Substitutions in a minibinder directed at ribosomal-protein-serine acetyltransferase

The target was a gammaproteobacterial ribosomal-protein-serine acetyltransferase, with the sequence: MFKMRVDEELELVLVCQEVIADFQRLRLSNLGYLSQWLMWVPVCVSRNDFQSYVDESVRGYGRGESMNCAILYRGEVVGAAAFNQIHRQTGRVEIGYWLDEGHQGRGIITRCVQFLIDYAFEQLNMEKVEIRAAVDNRPSRNVAERLGMNLEGVQTRAECVGDRVLDHAIYGLLRSDYHK

The starting design was a 75-residue minibinder: MFFFLFFFFDEEDEEELKKLIEFGREKFGEEFEEAYKEIKKNYIPNQQLILIKVYLIEDKGYSEEDIELILEERR

Predicted structure:
Amino acid sequence: MFKMRVDEELELVLVCQEVIADFQRLRLSNLGYLSQWLMWVPVCVSRNDFQSYVDESVRGYGRGESMNCAILYRGEVVGAAAFNQIHRQTGRVEIGYWLDEGHQGRGIITRCVQFLIDYAFEQLNMEKVEIRAAVDNRPSRNVAERLGMNLEGVQTRAECVGDRVLDHAIYGLLRSDYHK
Amino acid sequence: MFFFLFFFFDEEDEEELKKLIEFGREKFGEEFEEAYKEIKKNYIPNQQLILIKVYLIEDKGYSEEDIELILEERR
């Protein structure tokens, strides 16, 4: 229901009160690493900021508009993976993710994102999965490419992160190209 | 990403939560108690209200209209 087993060592848990302290810790220990690409890192600071994030996440989940999960690796919170947006009218979802720098190189994100792709097509009956990544965020782009998604284009001036304006590479995967 | 909103949980919301917990216990017994235990452990009351409604809709096949009728009948 609110916890989904990805495999023997990975779970996705709908964000909840219990992960706030872990997210605060992970933000602090990864501040420079994550703030390169993620706009929330420099501004989501206090416990109240994360409390608001959890409140909004539960409300969005209840409306069928999002599904924001913490990643548990062997029981430890190590990052997040989400449907940032669920667009039911067009049948598409946008997948987002971030991971603790110390847990890179273990296939964690790829496995979680594959699980979310399967969930979108098989459980939510979606027609399309999308990933957006800053054009210079090669590790994030590699996830989409490794999972067989197609580069559909580059949106220039897509997002402000700090005082930088980033361009986004936009990846898509249609249900018709999805092979389980 | 983050959107600053004021959310509150008033007496009407508290009563709805109580009614849905009572309904879940009466209708589904231990199955509901197992789901509710997890919801209560990890979420605060306004979140619990939302997630119990999701449980009834997604896991038990209720409609939003069904839930409204349940709440009206239990005054």

The site comprised the target's N-terminal Met1 and Phe2, the stretch from Val13 to Glu18, and a helix bearing Asp55, Val58, Arg59 and Tyr61. The binder met it mainly with its second and third helices and the loop between them. All structures and binding outcomes described here were computed, and no affinity was measured.

The first candidate changed Leu5 to Pro and Gln47 to Arg, and predicted affinity was far lower. Leu5, in the binder's N-terminal loop, had only grazed the target's Glu56, whereas Gln47, in the third helix, had hydrogen-bonded to the target's Gln17 and Asp55 and rested on Val58. No reliable complex was obtained. Arginine may have been too long to bridge those polar partners, although the proline could also have contributed.

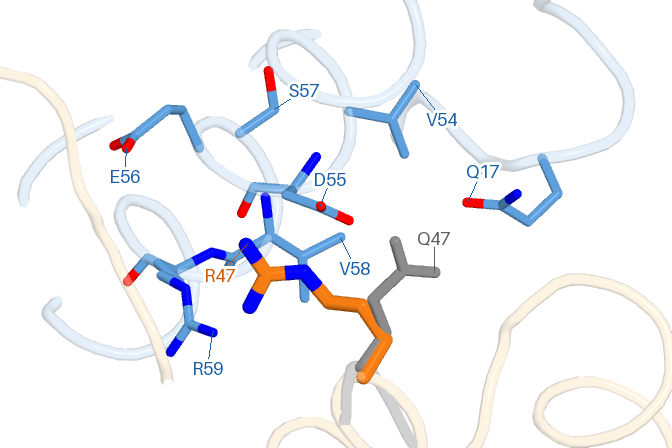
Gln47 to Arg, laid onto the earlier pose near target Gln17, Asp55 and Val58, with the old side chain gray, the new one orange and target residues blue. Throughout, dashed lines are the polar contacts of just the one model drawn; the text goes by what most predictions agree on, which may be fewer bonds.

Changing Leu51 to Ala alone sent computed binding sharply down. From the binder's third helix, the leucine had reached the target's Phe2, Val58 and Tyr61. The variant had no dependable pose, probably because a methyl group could not fill the space among these hydrophobic side chains.

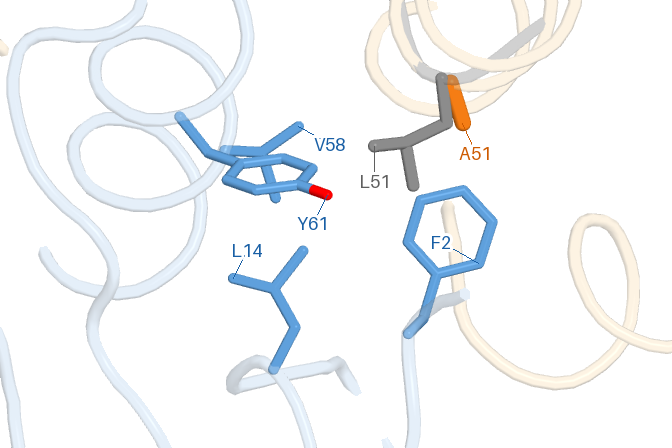
Leu51 to Ala, overlaid on the earlier pose beside target Phe2, Leu14, Val58 and Tyr61.

With Phe7 to Leu and Leu51 to Phe, the modelled interface deteriorated severely. The binder's loop residue Phe7 had lain against the target's Arg59, and the new complex was too uncertain to interpret. A rigid ring at position 51 may have crowded the space that leucine fitted, but the two effects could not be separated.

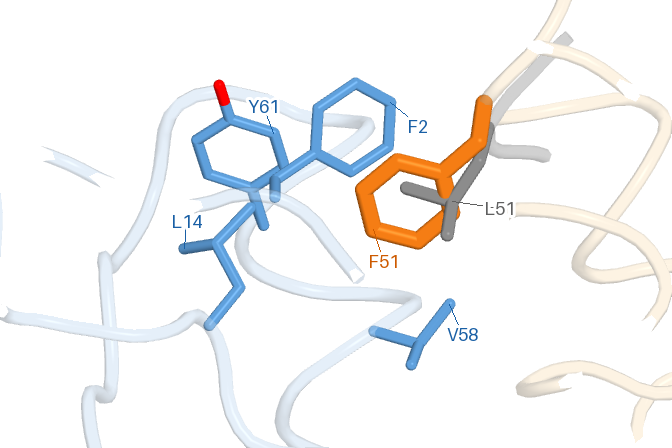
Leu51 to Phe, with target Phe2, Leu14, Val58 and Tyr61.

The substitution of Tyr43 to Phe left predicted affinity essentially unchanged. In the binder's interhelical loop, tyrosine had hydrogen-bonded to the backbone of target Leu14 and packed against Cys16 and Val58. Phenylalanine lost the bond but touched all three residues, suggesting that the ring mattered more than its hydroxyl. The starting design was retained.

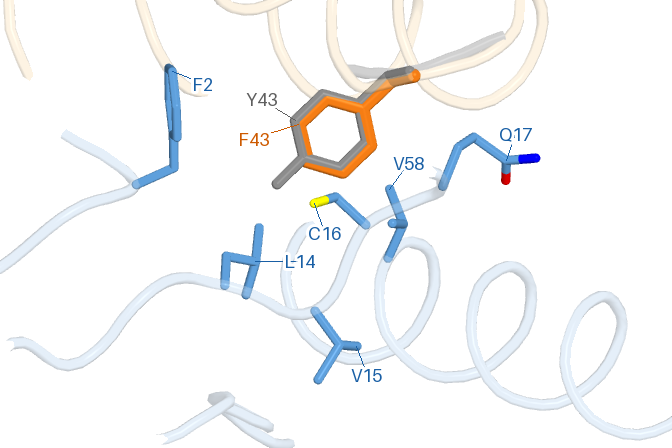
Tyr43 to Phe, with target Leu14, Cys16 and Val58.

The next candidate combined Ala35 to Val with Asp59 to Glu, and computed binding went up. Both binder positions, in the second and third helices respectively, had made only marginal contact with the target's Met1. Val35 had no persistent contact, while Glu59 packed against that methionine. Its extra methylene plausibly supplied the reach, though neither substitution was tested alone. This became the best design so far.

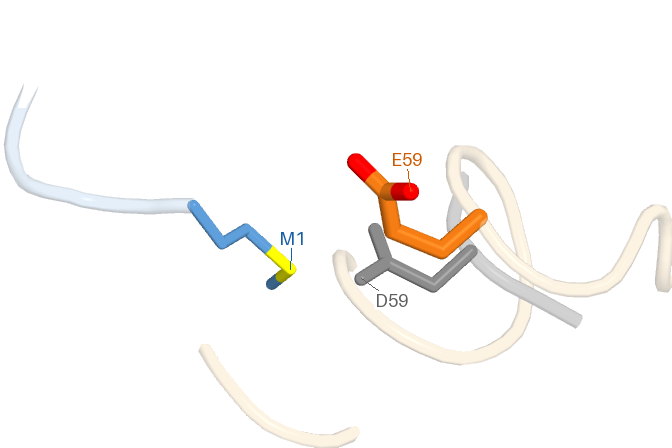
Asp59 to Glu, beside target Met1.

On that background, Phe4 to Tyr with Ile50 to Ser gave much lower predicted affinity and no trustworthy pose. The binder's loop residue Phe4 had lacked a stable contact, but Ile50, in the third helix, had covered the target's Val58 and Arg59. Replacing that hydrophobic cover with a small polar group seemed the likelier cause.

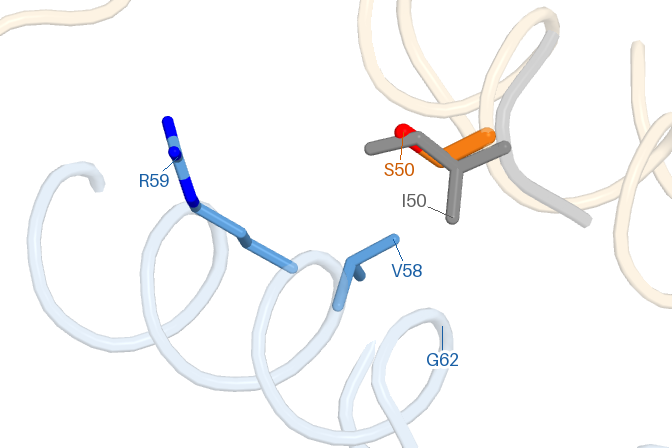
Ile50 to Ser, with target Val58, Arg59 and Gly62.

Computed binding fell steeply when Leu51 was changed to Lys. No convincing complex formed in the model. Lysine had enough length to reach the target's Phe2, Val58 and Tyr61, but would presumably have buried a charge among them.

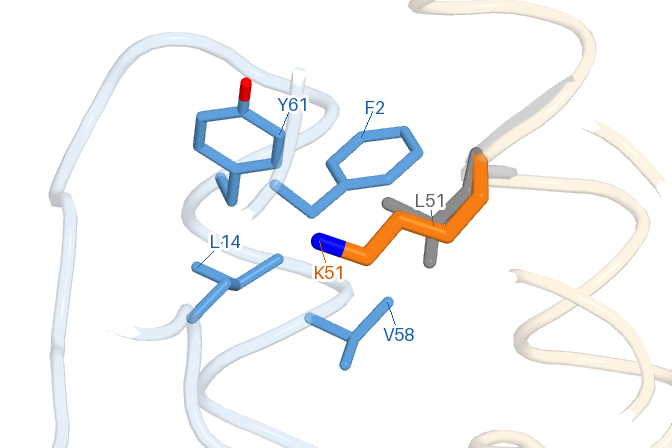
Leu51 to Lys, superimposed on the earlier pose among target Phe2, Leu14, Val58 and Tyr61.

A candidate carrying Phe4 to Trp, Tyr43 to Phe and Glu59 to Val had lower predicted affinity. Binder position 4 still made no lasting contact. Phe43 kept the target's Cys16 and Val58 but lost the bond to Leu14, and Val59 no longer reached target Met1. A new contact between binder Phe7 and target Asp55 did not compensate. Since Phe43 had been neutral earlier, the shorter side chain at 59 was a reasonable, though unproven, explanation.

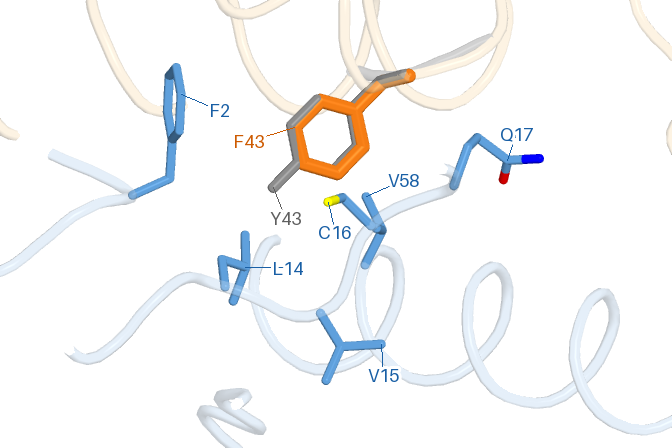
Tyr43 to Phe, with target Leu14, Val15, Cys16 and Val58.

Met1 to Phe together with Phe6 to Ile made little difference to computed binding. Neither position in the binder's N-terminal loop engaged the target consistently before or after, although binder Leu5 now packed against target Glu56. These substitutions were not carried forward.

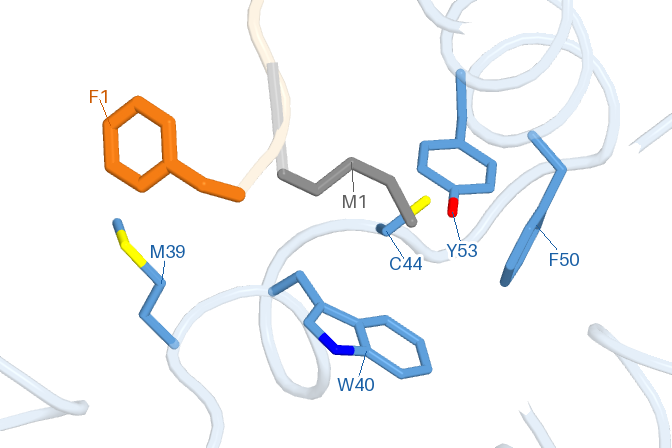
Binder Met1 to Phe, with target Trp40, Cys44, Phe50 and Tyr53.

The modelled interface deteriorated greatly with Tyr43 to Gln, Val54 to Glu and Tyr55 to Gln. Tyr43 had supplied the ring against target Cys16 and Val58. In the binder's third helix, Val54 had contacted target Met1 and Tyr61, and Tyr55 had also leaned on Met1. The variant could not be placed with confidence, probably because polar groups replaced so much nonpolar surface, but no single substitution could be blamed.

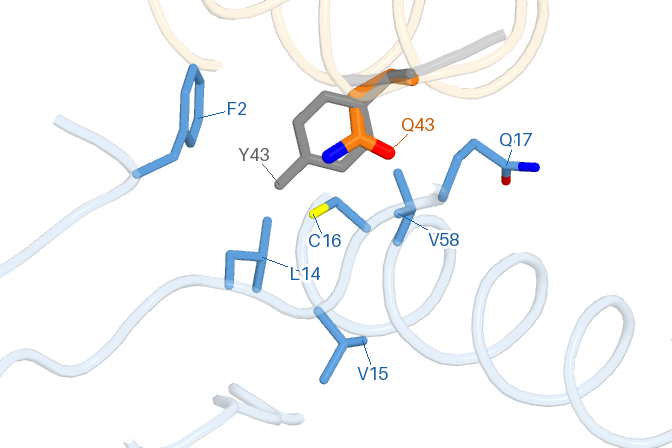
Tyr43 to Gln, laid onto the earlier pose beside target Leu14, Cys16 and Val58.

Predicted affinity was much lower for Ile44 to Thr with Leu51 to Glu, and the pose was unresolved. The binder's loop residue Ile44 had packed against target Gln17, and threonine offered less hydrocarbon for that purpose. Glutamate at 51 would have brought a charge to the target's hydrophobic patch, as lysine had, which suggested that neither sign suited it.

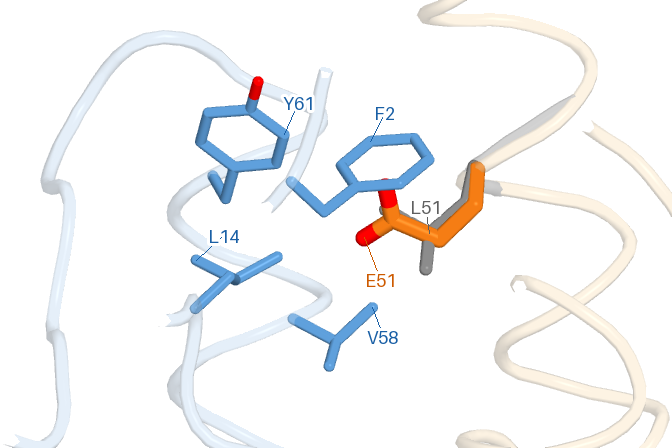
Leu51 to Glu, overlaid on the earlier pose with target Phe2, Leu14, Val58 and Tyr61.

Pairing Phe6 to Tyr with Leu51 to Phe drove computed binding far down, again without a credible complex. Binder Phe6 had made no steady contact and had tolerated isoleucine. Phe51 was common to both unfavorable pairs that contained an aromatic at this position, strengthening the inference that the space beside target Phe2, Val58 and Tyr61 required leucine's shape as well as its hydrophobicity.

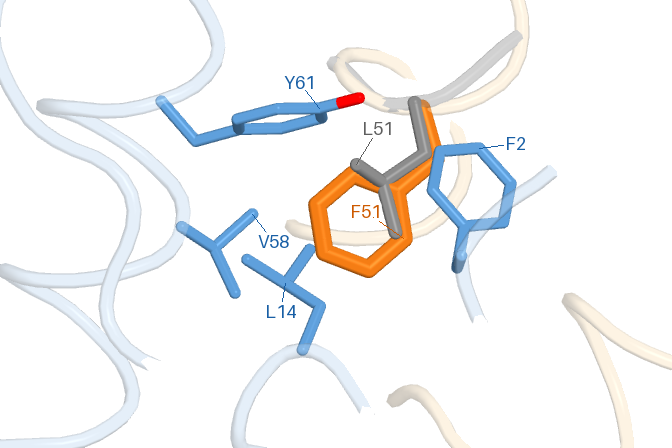
Leu51 to Phe, surrounded by target Phe2, Leu14, Val58 and Tyr61.

With Glu58 to Arg alone, the modelled interface improved. The glutamate, in the binder's third helix, had no regular partner, whereas arginine hydrogen-bonded to the backbone of target Tyr61. Its long side chain can donate a hydrogen bond to a carbonyl, which glutamate ordinarily cannot. Binder Tyr43 also gained a bond to the backbone of target Val15. Arg58 joined Val35 and Glu59 in the best design so far.

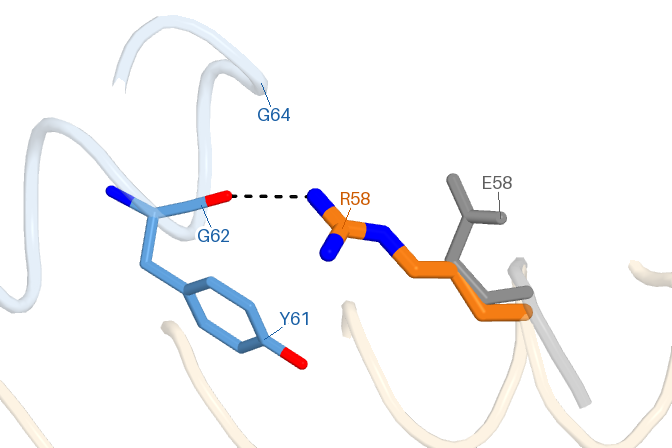
Glu58 to Arg, with target Tyr61, Gly62 and Gly64.

Changing Gln47 to Tyr made predicted affinity far lower. The glutamine had linked the target's Gln17 and Asp55 above Val58, and no reliable pose survived its replacement. As with arginine, a larger side chain probably could not reproduce the geometry of that compact amide.

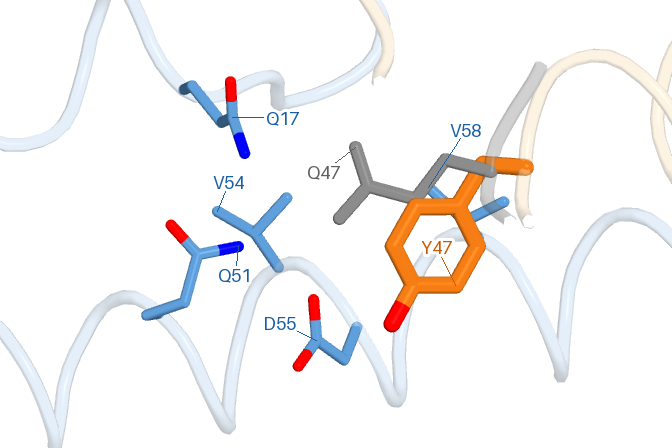
Gln47 to Tyr, with target Gln17, Asp55 and Val58.

Computed binding rose with Phe4 to Leu, Glu38 to Trp and Lys41 to Tyr. In the binder's second helix, Glu38 had only brushed target Lys3, and Lys41 target Glu18. Trp38 now packed against the target's Phe2, Lys3 and Val13, and Tyr41 against Glu18, while Leu4 just reached Ser52. Binder Leu51 gained contact with target Leu14, although Tyr43 lost its bond to Val15. The broad rings probably extended the buried surface, but their individual contributions were not isolated. All three substitutions were kept.

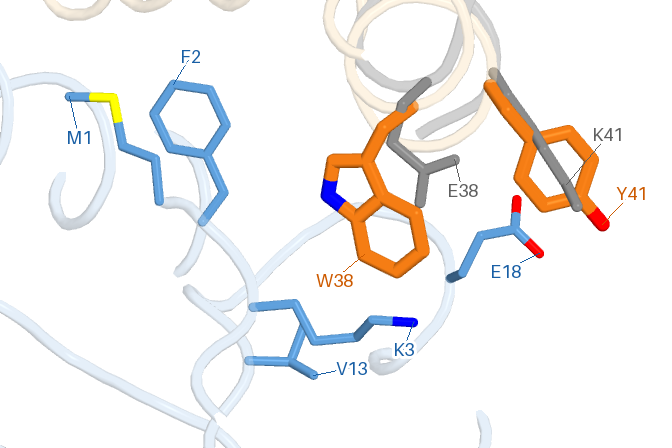
Glu38 to Trp and Lys41 to Tyr, with target Phe2, Lys3, Val13 and Glu18.

This candidate was the best overall, with a confidently modelled interface and far higher predicted affinity than the starting design. Its sequence was: MFFLLFFFFDEEDEEELKKLIEFGREKFGEEFEEVYKWIKYNYIPNQQLILIKVYLIREKGYSEEDIELILEERR

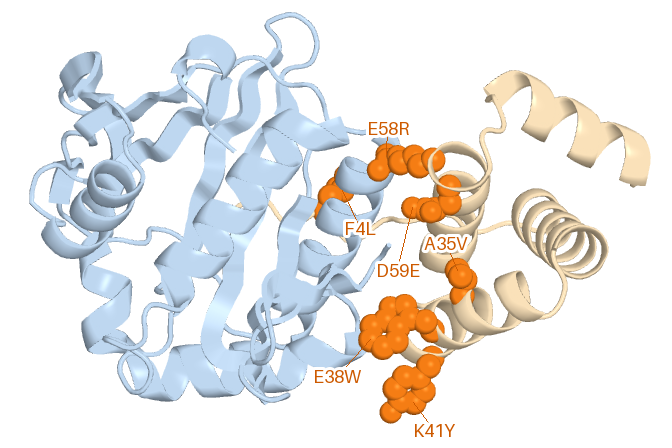
The final complex, with the target pale blue, the binder pale orange and side chains differing from the start shown as orange spheres.

The predictions favored a closely fitted hydrophobic center, with binder Leu51 against the target's Phe2, Leu14, Val58 and Tyr61, flanked by nonpolar Ile50 and Val54 and an aromatic ring at 43. They also favored glutamine at binder position 47, bridging target Gln17 and Asp55. At the edges, Arg58 reaching the target's Tyr61 backbone raised computed binding, while Glu59 beside target Met1 and the rings of Trp38 and Tyr41 belonged to favorable combinations. The changes to avoid, on these predictions, were shrinking or charging position 51, enlarging position 47 and, less certainly, placing an aromatic at 51 or making its hydrophobic neighbors polar.